Side-chain replacements in a nanobody designed against ribosomal protein L30

The target was the 50S ribosomal protein L30 from the Bacteria candidate phyla, possibly a single domain of it, with the sequence: MAKKLKVTLVKSIIGLSPKQEGTVHALGLRRIRQVVEHDDTPTIRGMISQVVFAVEVTEGRGAAVAEQGEPKVSRADRGIEPSGSKKKAERSEAS

The starting binder was a 126-residue nanobody (VHH), with the sequence: EVQLLESGGGLVQAGDSLRLSCAASGRTSSIFMVGWFRQAPGKEREFVAAIYLIADLTYYADSVKGRFTISRDNAKNTVYLQMNSLKPEDTAIYYCAASRTASPSSYRRPSAYDYWGQGTQVTVSS

Predicted structure:
Amino acid sequence: MAKKLKVTLVKSIIGLSPKQEGTVHALGLRRIRQVVEHDDTPTIRGMISQVVFAVEVTEGRGAAVAEQGEPKVSRADRGIEPSGSKKKAERSEAS
Amino acid sequence: EVQLLESGGGLVQAGDSLRLSCAASGRTSSIFMVGWFRQAPGKEREFVAAIYLIADLTYYADSVKGRFTISRDNAKNTVYLQMNSLKPEDTAIYYCAASRTASPSSYRRPSAYDYWGQGTQVTVSS
């Protein structure tokens, strides 16, 4: 299962260098408290490290878990595909 | 669930070095930040150092910068605190703590950490 990272912007981008601001935007973050999810790759970890002072990082959803709001059926990835659990990380049990 | 086991404490003289170890077991793949805290008798627990496991970025309290180094060995699921040039004011119980969240705004606060070790005593005599 590929491990995911959940990245939340927790500080304003005001005052960042152009490189840091570009990295925040490349991660898909624009506003405080925005959350994005990325594959856990060396490239993504490198980007996070450039702006580590501005983000929070937690384990994201694995293939077996979907982030659920109230209408569970509509977002259903049933999320349960225990394919080759070599790097078994999983389950953000949101909710 | 994660269990943390500290080791390496002891009695030393001012100027000496010690290395503390924090071995993690259990579901360690969800740990993104490890910190060291210390508590002297009659004082509140205070932040010493932290490492973001995501980025190998380290943080230190001002009182220990330049003397202490936090590091990790991923193969052993172990975080180390190398303490050099120890002073009597470093005397305390040192606690290892781990968090499922790497946070730049809360790494100094004990409440940001989900798991704690039992502590290891470090005593520095003058």

Residues are numbered sequentially along each chain, not by an antibody convention. The site on the target comprised a helical face (Arg45, Ile48, Ser49), strand residues (Lys4, Leu5, Val55 to Glu59) and loop residues (Lys3, Val10, Val52 to Ala54). All structures and binding effects are model predictions, and experiments might show otherwise.

In the starting binder's CDR1, Arg27 formed a salt bridge with target Glu59, Ser29 made a backbone hydrogen bond to target Lys3, and Phe32 rested on target Leu5, Thr58 and Glu59. In CDR2, Ile54 lay against target Arg45, Ile48 and Val57, Ala55 against target Ser49, and Tyr52 and Leu57 against target Val52. In CDR3, Thr101 touched target Thr58, Ala102 paired its backbone with that of target Val57, Ser103 hydrogen-bonded to target Glu56, and Pro104 covered target Val10, Phe53 and Val55. Each step modified the running best, initially this design, and was compared with it.

1. The predicted binding outcome for I54M in CDR2 was a wash. Methionine lay against target Arg45, Ile48 and Val57, just as isoleucine had. The pose shifted, with binder Arg100 gaining a backbone hydrogen bond to target Thr58 while binder Thr101 lost its hold on that residue. One aliphatic side chain apparently served as well as another on this largely nonpolar patch, and Ile54 was retained.

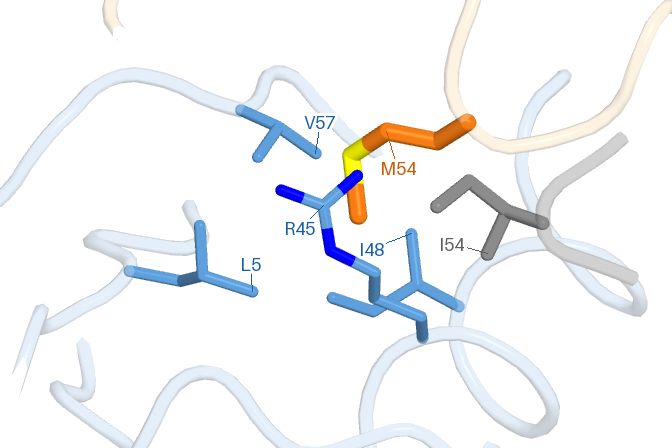
Close-up of I54M, with the old side chain in gray, the new one in orange, and target Leu5, Arg45, Ile48 and Val57 in blue. Here and below, any dashes link polar atoms that lie close in one sampled model; the text counts only contacts that most of the models share.

2. Within the binder, the paired replacements F32H and I54Y decreased predicted affinity for the target. The complex could not be modelled with confidence, so the new contacts were unknown. Both positions had supplied hydrophobic packing, Phe32 around target Leu5 and Thr58, and Ile54 around target Ile48 and Val57. A more polar ring at the first or a bulkier one at the second might have disturbed it, but the effects could not be separated.

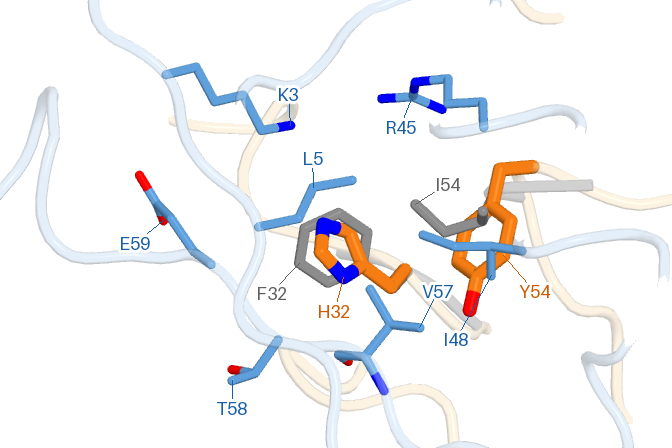
Close-up of F32H and I54Y among target Lys3, Leu5, Arg45, Ile48 and Val57 to Glu59.

3. With F32H and A55S made together, binding was likely to be poorer. Binder His32 kept contact with target Thr58 and hydrogen-bonded to the backbone of target Glu59, but no longer reached target Leu5. Binder Ser55 sat against target Ser49 as alanine had. As the pose moved, binder Arg100 gained a backbone hydrogen bond to target Thr58 and binder Thr101 drew away from it. The contacts changed more at position 32, although this step alone could not assign the loss.

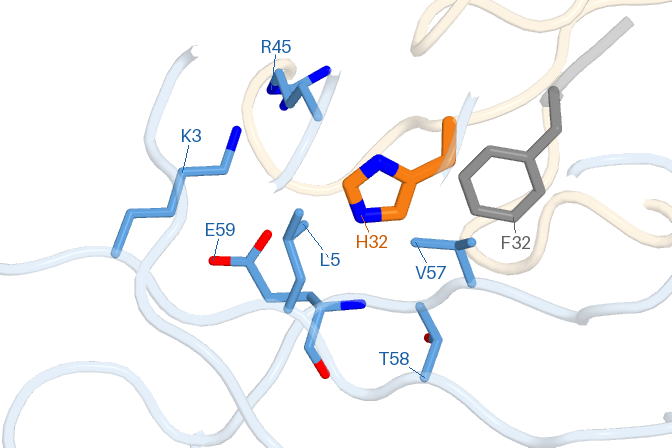
Close-up of F32H with target Lys3, Leu5, Arg45 and Val57 to Glu59.

4. In comparison to the running best, the binder carrying I54D showed a loss of predicted affinity. Aspartate formed a salt bridge with target Arg45 but gave up the packing against Arg45, Ile48 and Val57. The pose shifted, and binder Arg100 again made a backbone hydrogen bond to target Thr58. The ion pair probably could not repay the lost nonpolar contact and the cost of stripping water from a carboxylate.

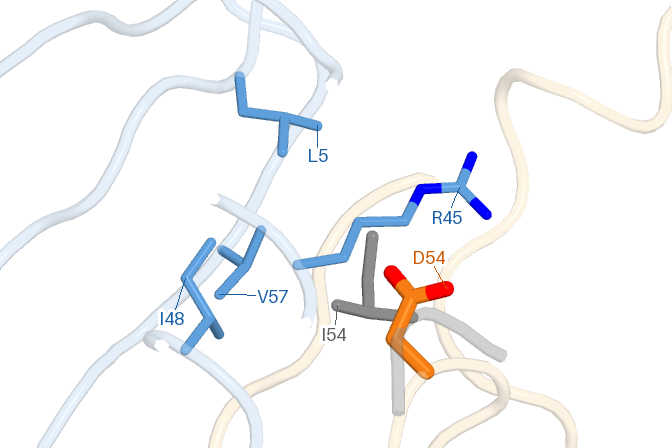
Close-up of I54D with target Leu5, Arg45, Ile48 and Val57.

5. R27H and F32G, both in CDR1, likely made a far poorer binder than the running best. No reliable pose emerged. Histidine, mostly uncharged at neutral pH, was a poor substitute for the arginine that had paired with target Glu59, and glycine left nothing to cover target Leu5 and Thr58. Removing the ring was a plausible cause, though neither replacement was isolated.

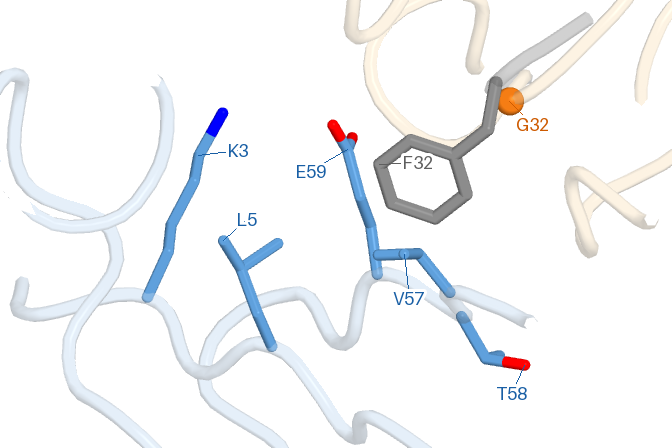
Close-up of F32G with target Lys3, Leu5 and Val57 to Glu59.

6. F32H on its own was predicted to be unfavorable for binding. Histidine lay against target Thr58 and Glu59 and hydrogen-bonded to both the backbone and side chain of Glu59, but left target Leu5. In the altered pose, binder Ile54 reached target Leu5, binder Thr101 lost target Thr58, and binder Arg72 approached the like-charged target Arg45. Hydrogen bonds seemed a poor exchange for a hydrophobic side chain here, and F32H may thus have contributed to the losses in steps 2 and 3.

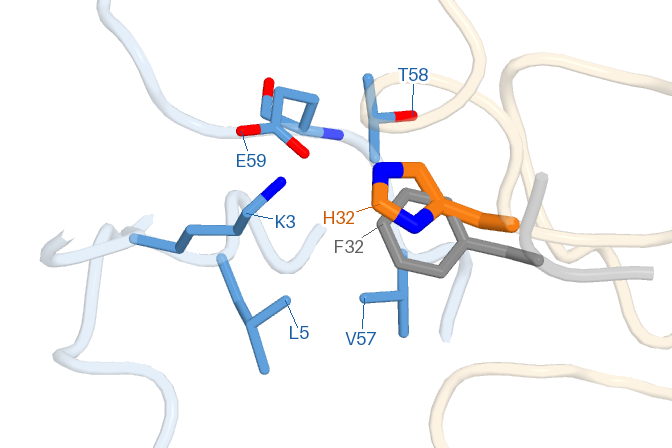
Close-up of F32H beside target Lys3, Leu5 and Val57 to Glu59.

7. For F32Y with S106R, the predicted binding outcome was a gain. Tyrosine preserved the packing on target Leu5, Thr58 and Glu59, extended it to Lys3 and Val57, and hydrogen-bonded to Lys3. In CDR3, where Ser106 had made no lasting contact, arginine formed a salt bridge with target Glu56. Binder Leu53 also gained a backbone hydrogen bond to target Arg45. Both replacements added interactions without sacrificing nonpolar contact, so either or both could have been responsible. This design became the running best.

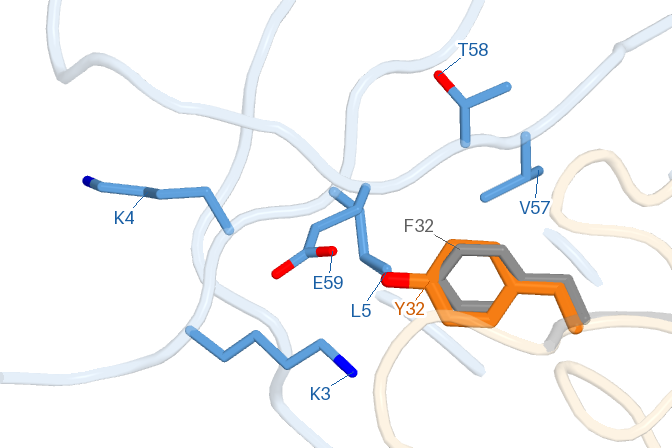
Close-up of F32Y with target Lys3 to Leu5 and Val57 to Glu59.

8. The Y32H replacement lowered the binder's computed affinity. Of the broad surface that tyrosine had covered, histidine touched only target Thr58. Binder Ser29, Ser30 and Thr101 also lost their respective contacts with target Lys3, Glu59 and Thr58. Binder Ile54 gained packing on target Leu5 and a backbone hydrogen bond to target Arg45, and binder Arg100 a backbone hydrogen bond to target Thr58, but these evidently did not compensate. The small polar ring again appeared ill suited to this position.

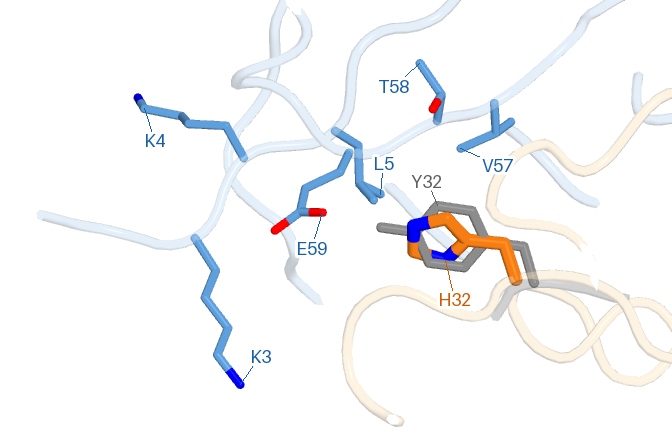
Close-up of Y32H with target Lys3 to Leu5 and Val57 to Glu59.

9. With Y59R and R100P, binding was likely to be comparable. Binder Tyr59 had no persistent contact, and arginine there only grazed target Phe53. Binder Pro100, like the arginine before it, merely brushed target Val57, Thr58 and Glu59. Binder Ala55 gained contact with target Val52, while binder Ser30 lost target Glu59. Both positions were peripheral, which probably explained their tolerance, and neither replacement was kept.

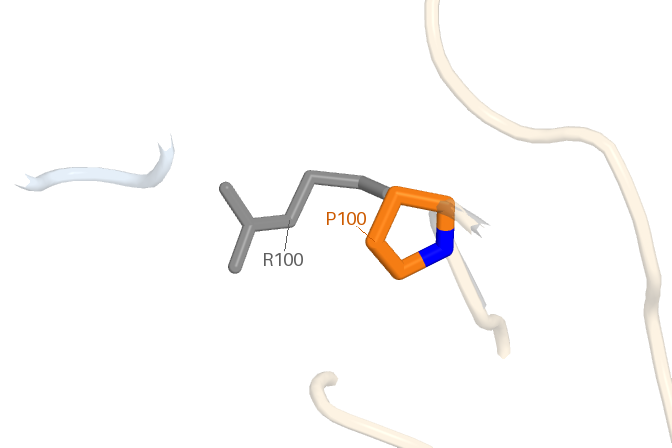
Close-up of R100P, with the old binder overlaid on the new pose and no target residue near enough to be drawn.

10. Against the running best, the binder carrying T101R showed essentially no change in predicted affinity. Arginine kept threonine's packing on target Glu56 and Thr58 and added a salt bridge with Glu56, while the pose shifted and binder Tyr32 lost its packing on target Lys3. Since binder Arg106 already paired with that glutamate, a further positive charge may have had little to offer. Thr101 remained.

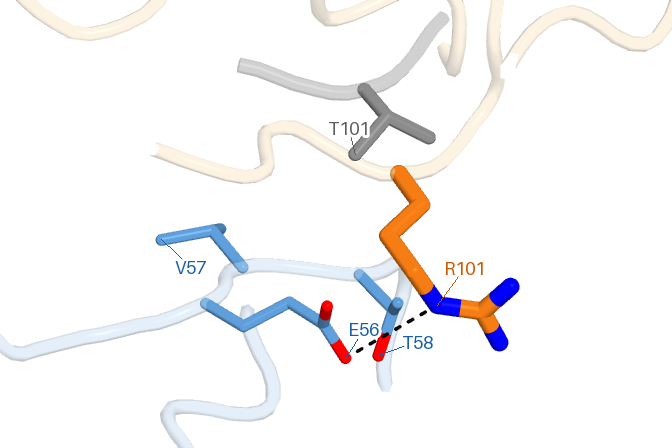
Close-up of T101R with target Glu56, Val57 and Thr58.

11. Y52G in CDR2 likely made a better binder than the running best. Binder Tyr52 had rested on target Val52, whereas glycine made no sustained contact. Binder Pro104 gained packing on target Val10, but binder Ser30 lost target Glu59 and binder Leu53 lost its backbone hydrogen bond to target Arg45. These contacts did not readily explain the improvement, though removing a bulky ring may have let the neighboring loops settle. Gly52 was carried forward in the new running best.

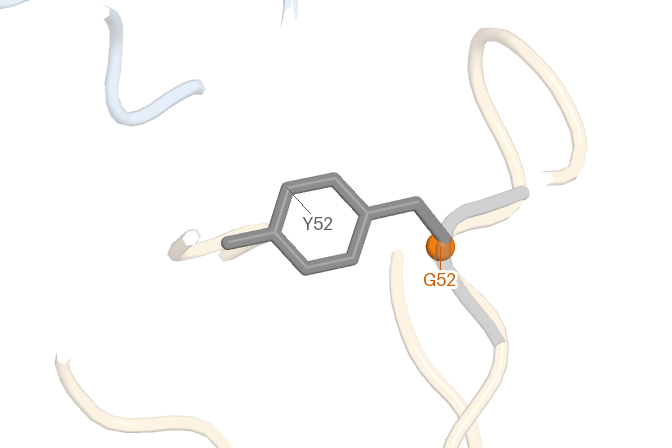
Close-up of Y52G, with the old binder overlaid on the new pose and no target residue near enough to be drawn.

12. Y32L was predicted to be neutral for binding. Leucine kept the contacts with target Thr58 and Glu59 and lay against target Val57 in place of Leu5. With the accompanying change of pose, binder Arg100 paired its backbone with that of target Glu59, and binder Thr101 hydrogen-bonded to target Thr58. This suggested that hydrophobic bulk mattered more at position 32 than aromaticity or contact with target Leu5 specifically. Tyrosine stayed.

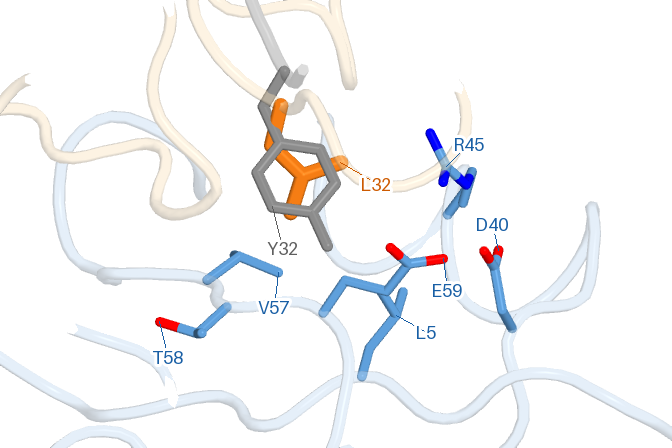
Close-up of Y32L with target Leu5, Asp40, Arg45 and Val57 to Glu59.

13. For I54V, the computed outcome relative to the running best was a wash. Valine retained isoleucine's contacts with target Ile48 and Val57 and also touched target Arg45, to which binder Leu53 regained its backbone hydrogen bond. Together with the methionine and aspartate results, this implied that the patch needed nonpolar character but was lenient about aliphatic shape. Ile54 was left in place.

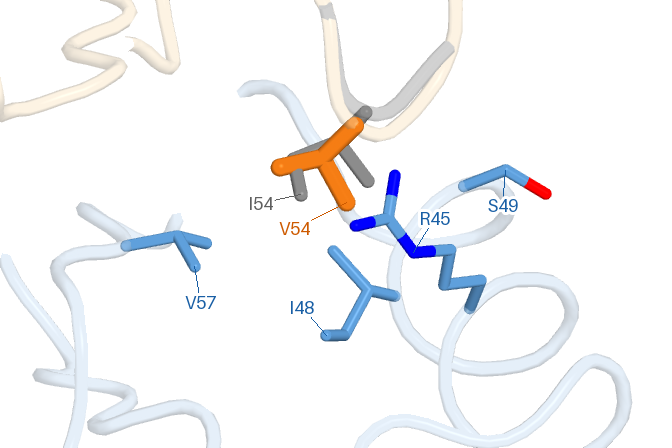
Close-up of I54V with target Arg45, Ile48, Ser49 and Val57.

14. Within CDR1, the S30G replacement did not appreciably alter predicted affinity. Serine had only skimmed target Lys3 and Glu59, and glycine skimmed Glu59 alone. Neighboring binder Ser29 lost its backbone hydrogen bond to target Lys3 at no evident cost, suggesting that this edge of the interface contributed little. The running best was unchanged.

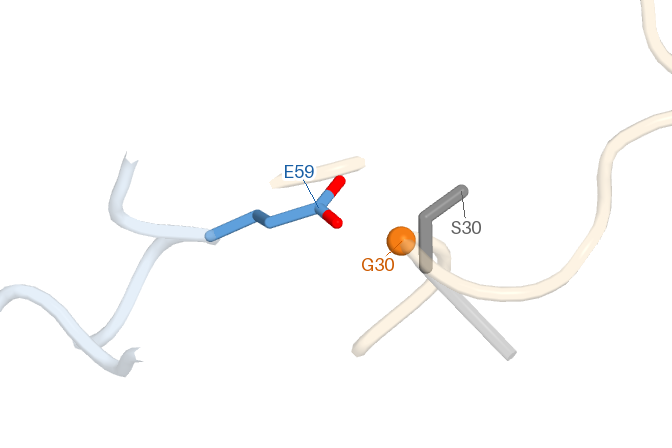
Close-up of S30G beside target Glu59.

15. With Y32W, binding to the target was likely to be poorer. Tryptophan still lay on target Leu5 and Thr58, but touched Arg45 instead of Glu59. The larger ring system may have been unable to sit along the strand as phenylalanine, tyrosine and leucine did, which would place an upper limit on useful size at this position.

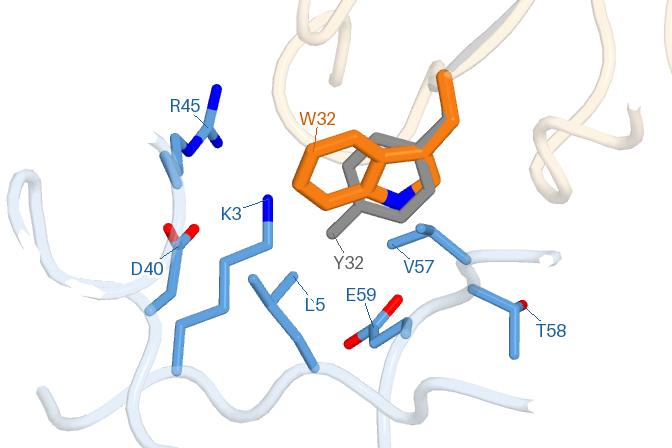
Close-up of Y32W with target Lys3, Leu5, Asp40, Arg45 and Val57 to Glu59.

16. In comparison to the running best, the binder carrying A102V and P104L showed a large loss of predicted affinity. No dependable model of the complex was obtained. Binder Ala102 had paired its backbone with target Val57, and binder Pro104 had fitted against target Val10, Phe53, Val55 and Glu56. A branched valine could have crowded that pairing, and leucine would have removed proline's backbone constraint while adding bulk. Their separate contributions remained unknown.

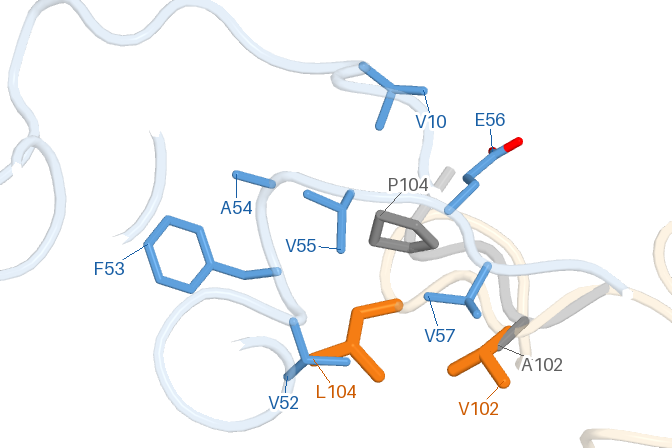
Close-up of P104L and A102V with target Val10 and Val52 to Val57.

17. R27S with L53D likely left the binder on par with the running best. Binder Arg27 no longer made a stable contact by this stage, nor did serine. Binder Leu53 had been at the fringe of target Arg45, and aspartate engaged that residue through a salt bridge and a backbone hydrogen bond. Unlike I54D, this replacement displaced little packing, which may explain why the charge was tolerated. The pair offered no net benefit and was not kept.

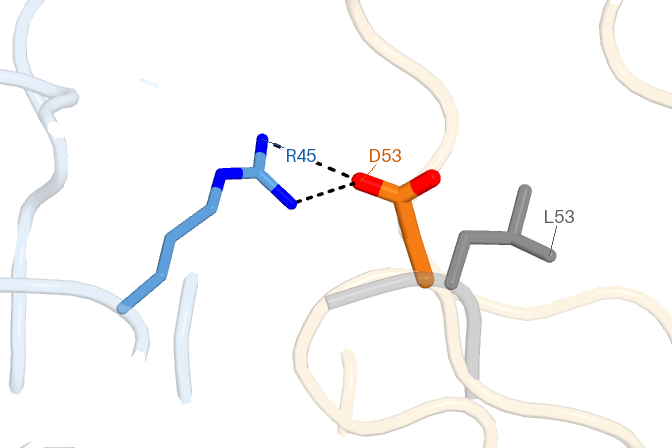
Close-up of L53D near target Arg45, with the old binder overlaid on the new pose.

18. L57K in CDR2 was predicted to be favorable for binding. Binder Leu57 had by now only slight contact with target Val52, whereas lysine packed against it. Elsewhere, binder Tyr32 gained contact with target Val57, and binder Ile54 with target Arg45. No salt bridge appeared, so the benefit may have come from lysine's long methylene chain reaching the valine while its charge stayed in water. This design became the running best.

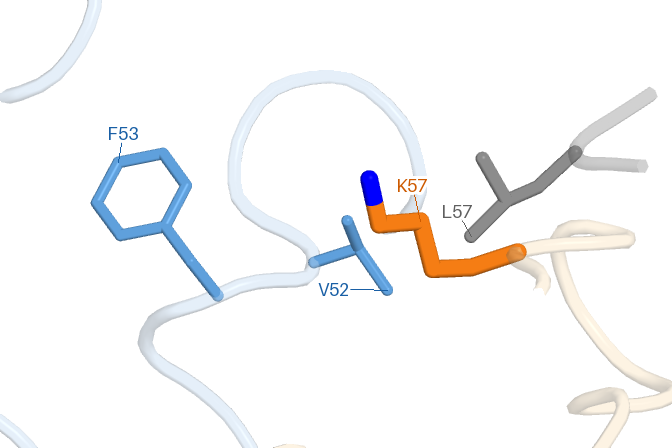
Close-up of L57K with target Val52 and Phe53.

The best design overall carried F32Y, Y52G, L57K and S106R. It was predicted to bind far better than the starting nanobody, and its interface was modelled with confidence.

Its sequence was: EVQLLESGGGLVQAGDSLRLSCAASGRTSSIYMVGWFRQAPGKEREFVAAIGLIADKTYYADSVKGRFTISRDNAKNTVYLQMNSLKPEDTAIYYCAASRTASPSRYRRPSAYDYWGQGTQVTVSS

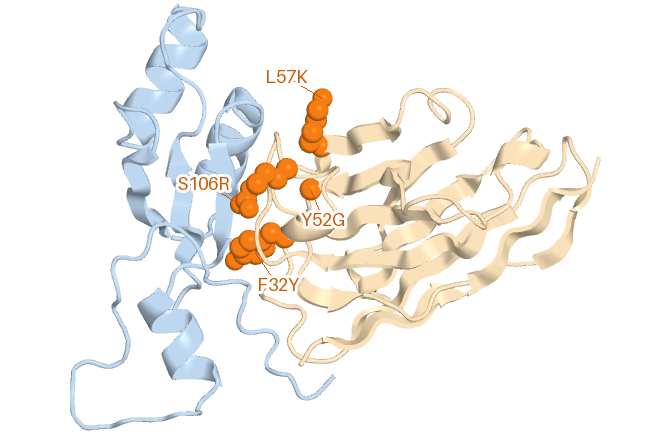
The whole final complex, with the target in pale blue, the binder in pale orange, and side chains that differ from the start as orange spheres.

The predictions favored a binder that followed the target's Val55 to Glu59 strand and covered the nonpolar surface beside it. Binder position 32, over target Leu5 and Val57 to Glu59, called for a moderately large hydrophobic side chain such as tyrosine, leucine or phenylalanine. Position 54, over target Arg45, Ile48 and Val57, called for an aliphatic one, with isoleucine, valine and methionine all serving. In CDR3, the favored arrangement kept Ala102 for backbone pairing with target Val57, Pro104 against target Val10, Phe53 and Val55, and Ser103 and Arg106 bonded to target Glu56, although the arginine's benefit was never separated from that of Tyr32. Near target Val52, glycine at binder position 52 and lysine at 57 were preferred.

The predictions argued against histidine or tryptophan at binder position 32, and probably glycine too, against aspartate at 54, and against enlarging 102 and 104 together. Further salt bridges to target Glu56 or Arg45 brought no computed gain, and polar contacts were disfavored when they came at the expense of the hydrophobic packing at positions 32 and 54.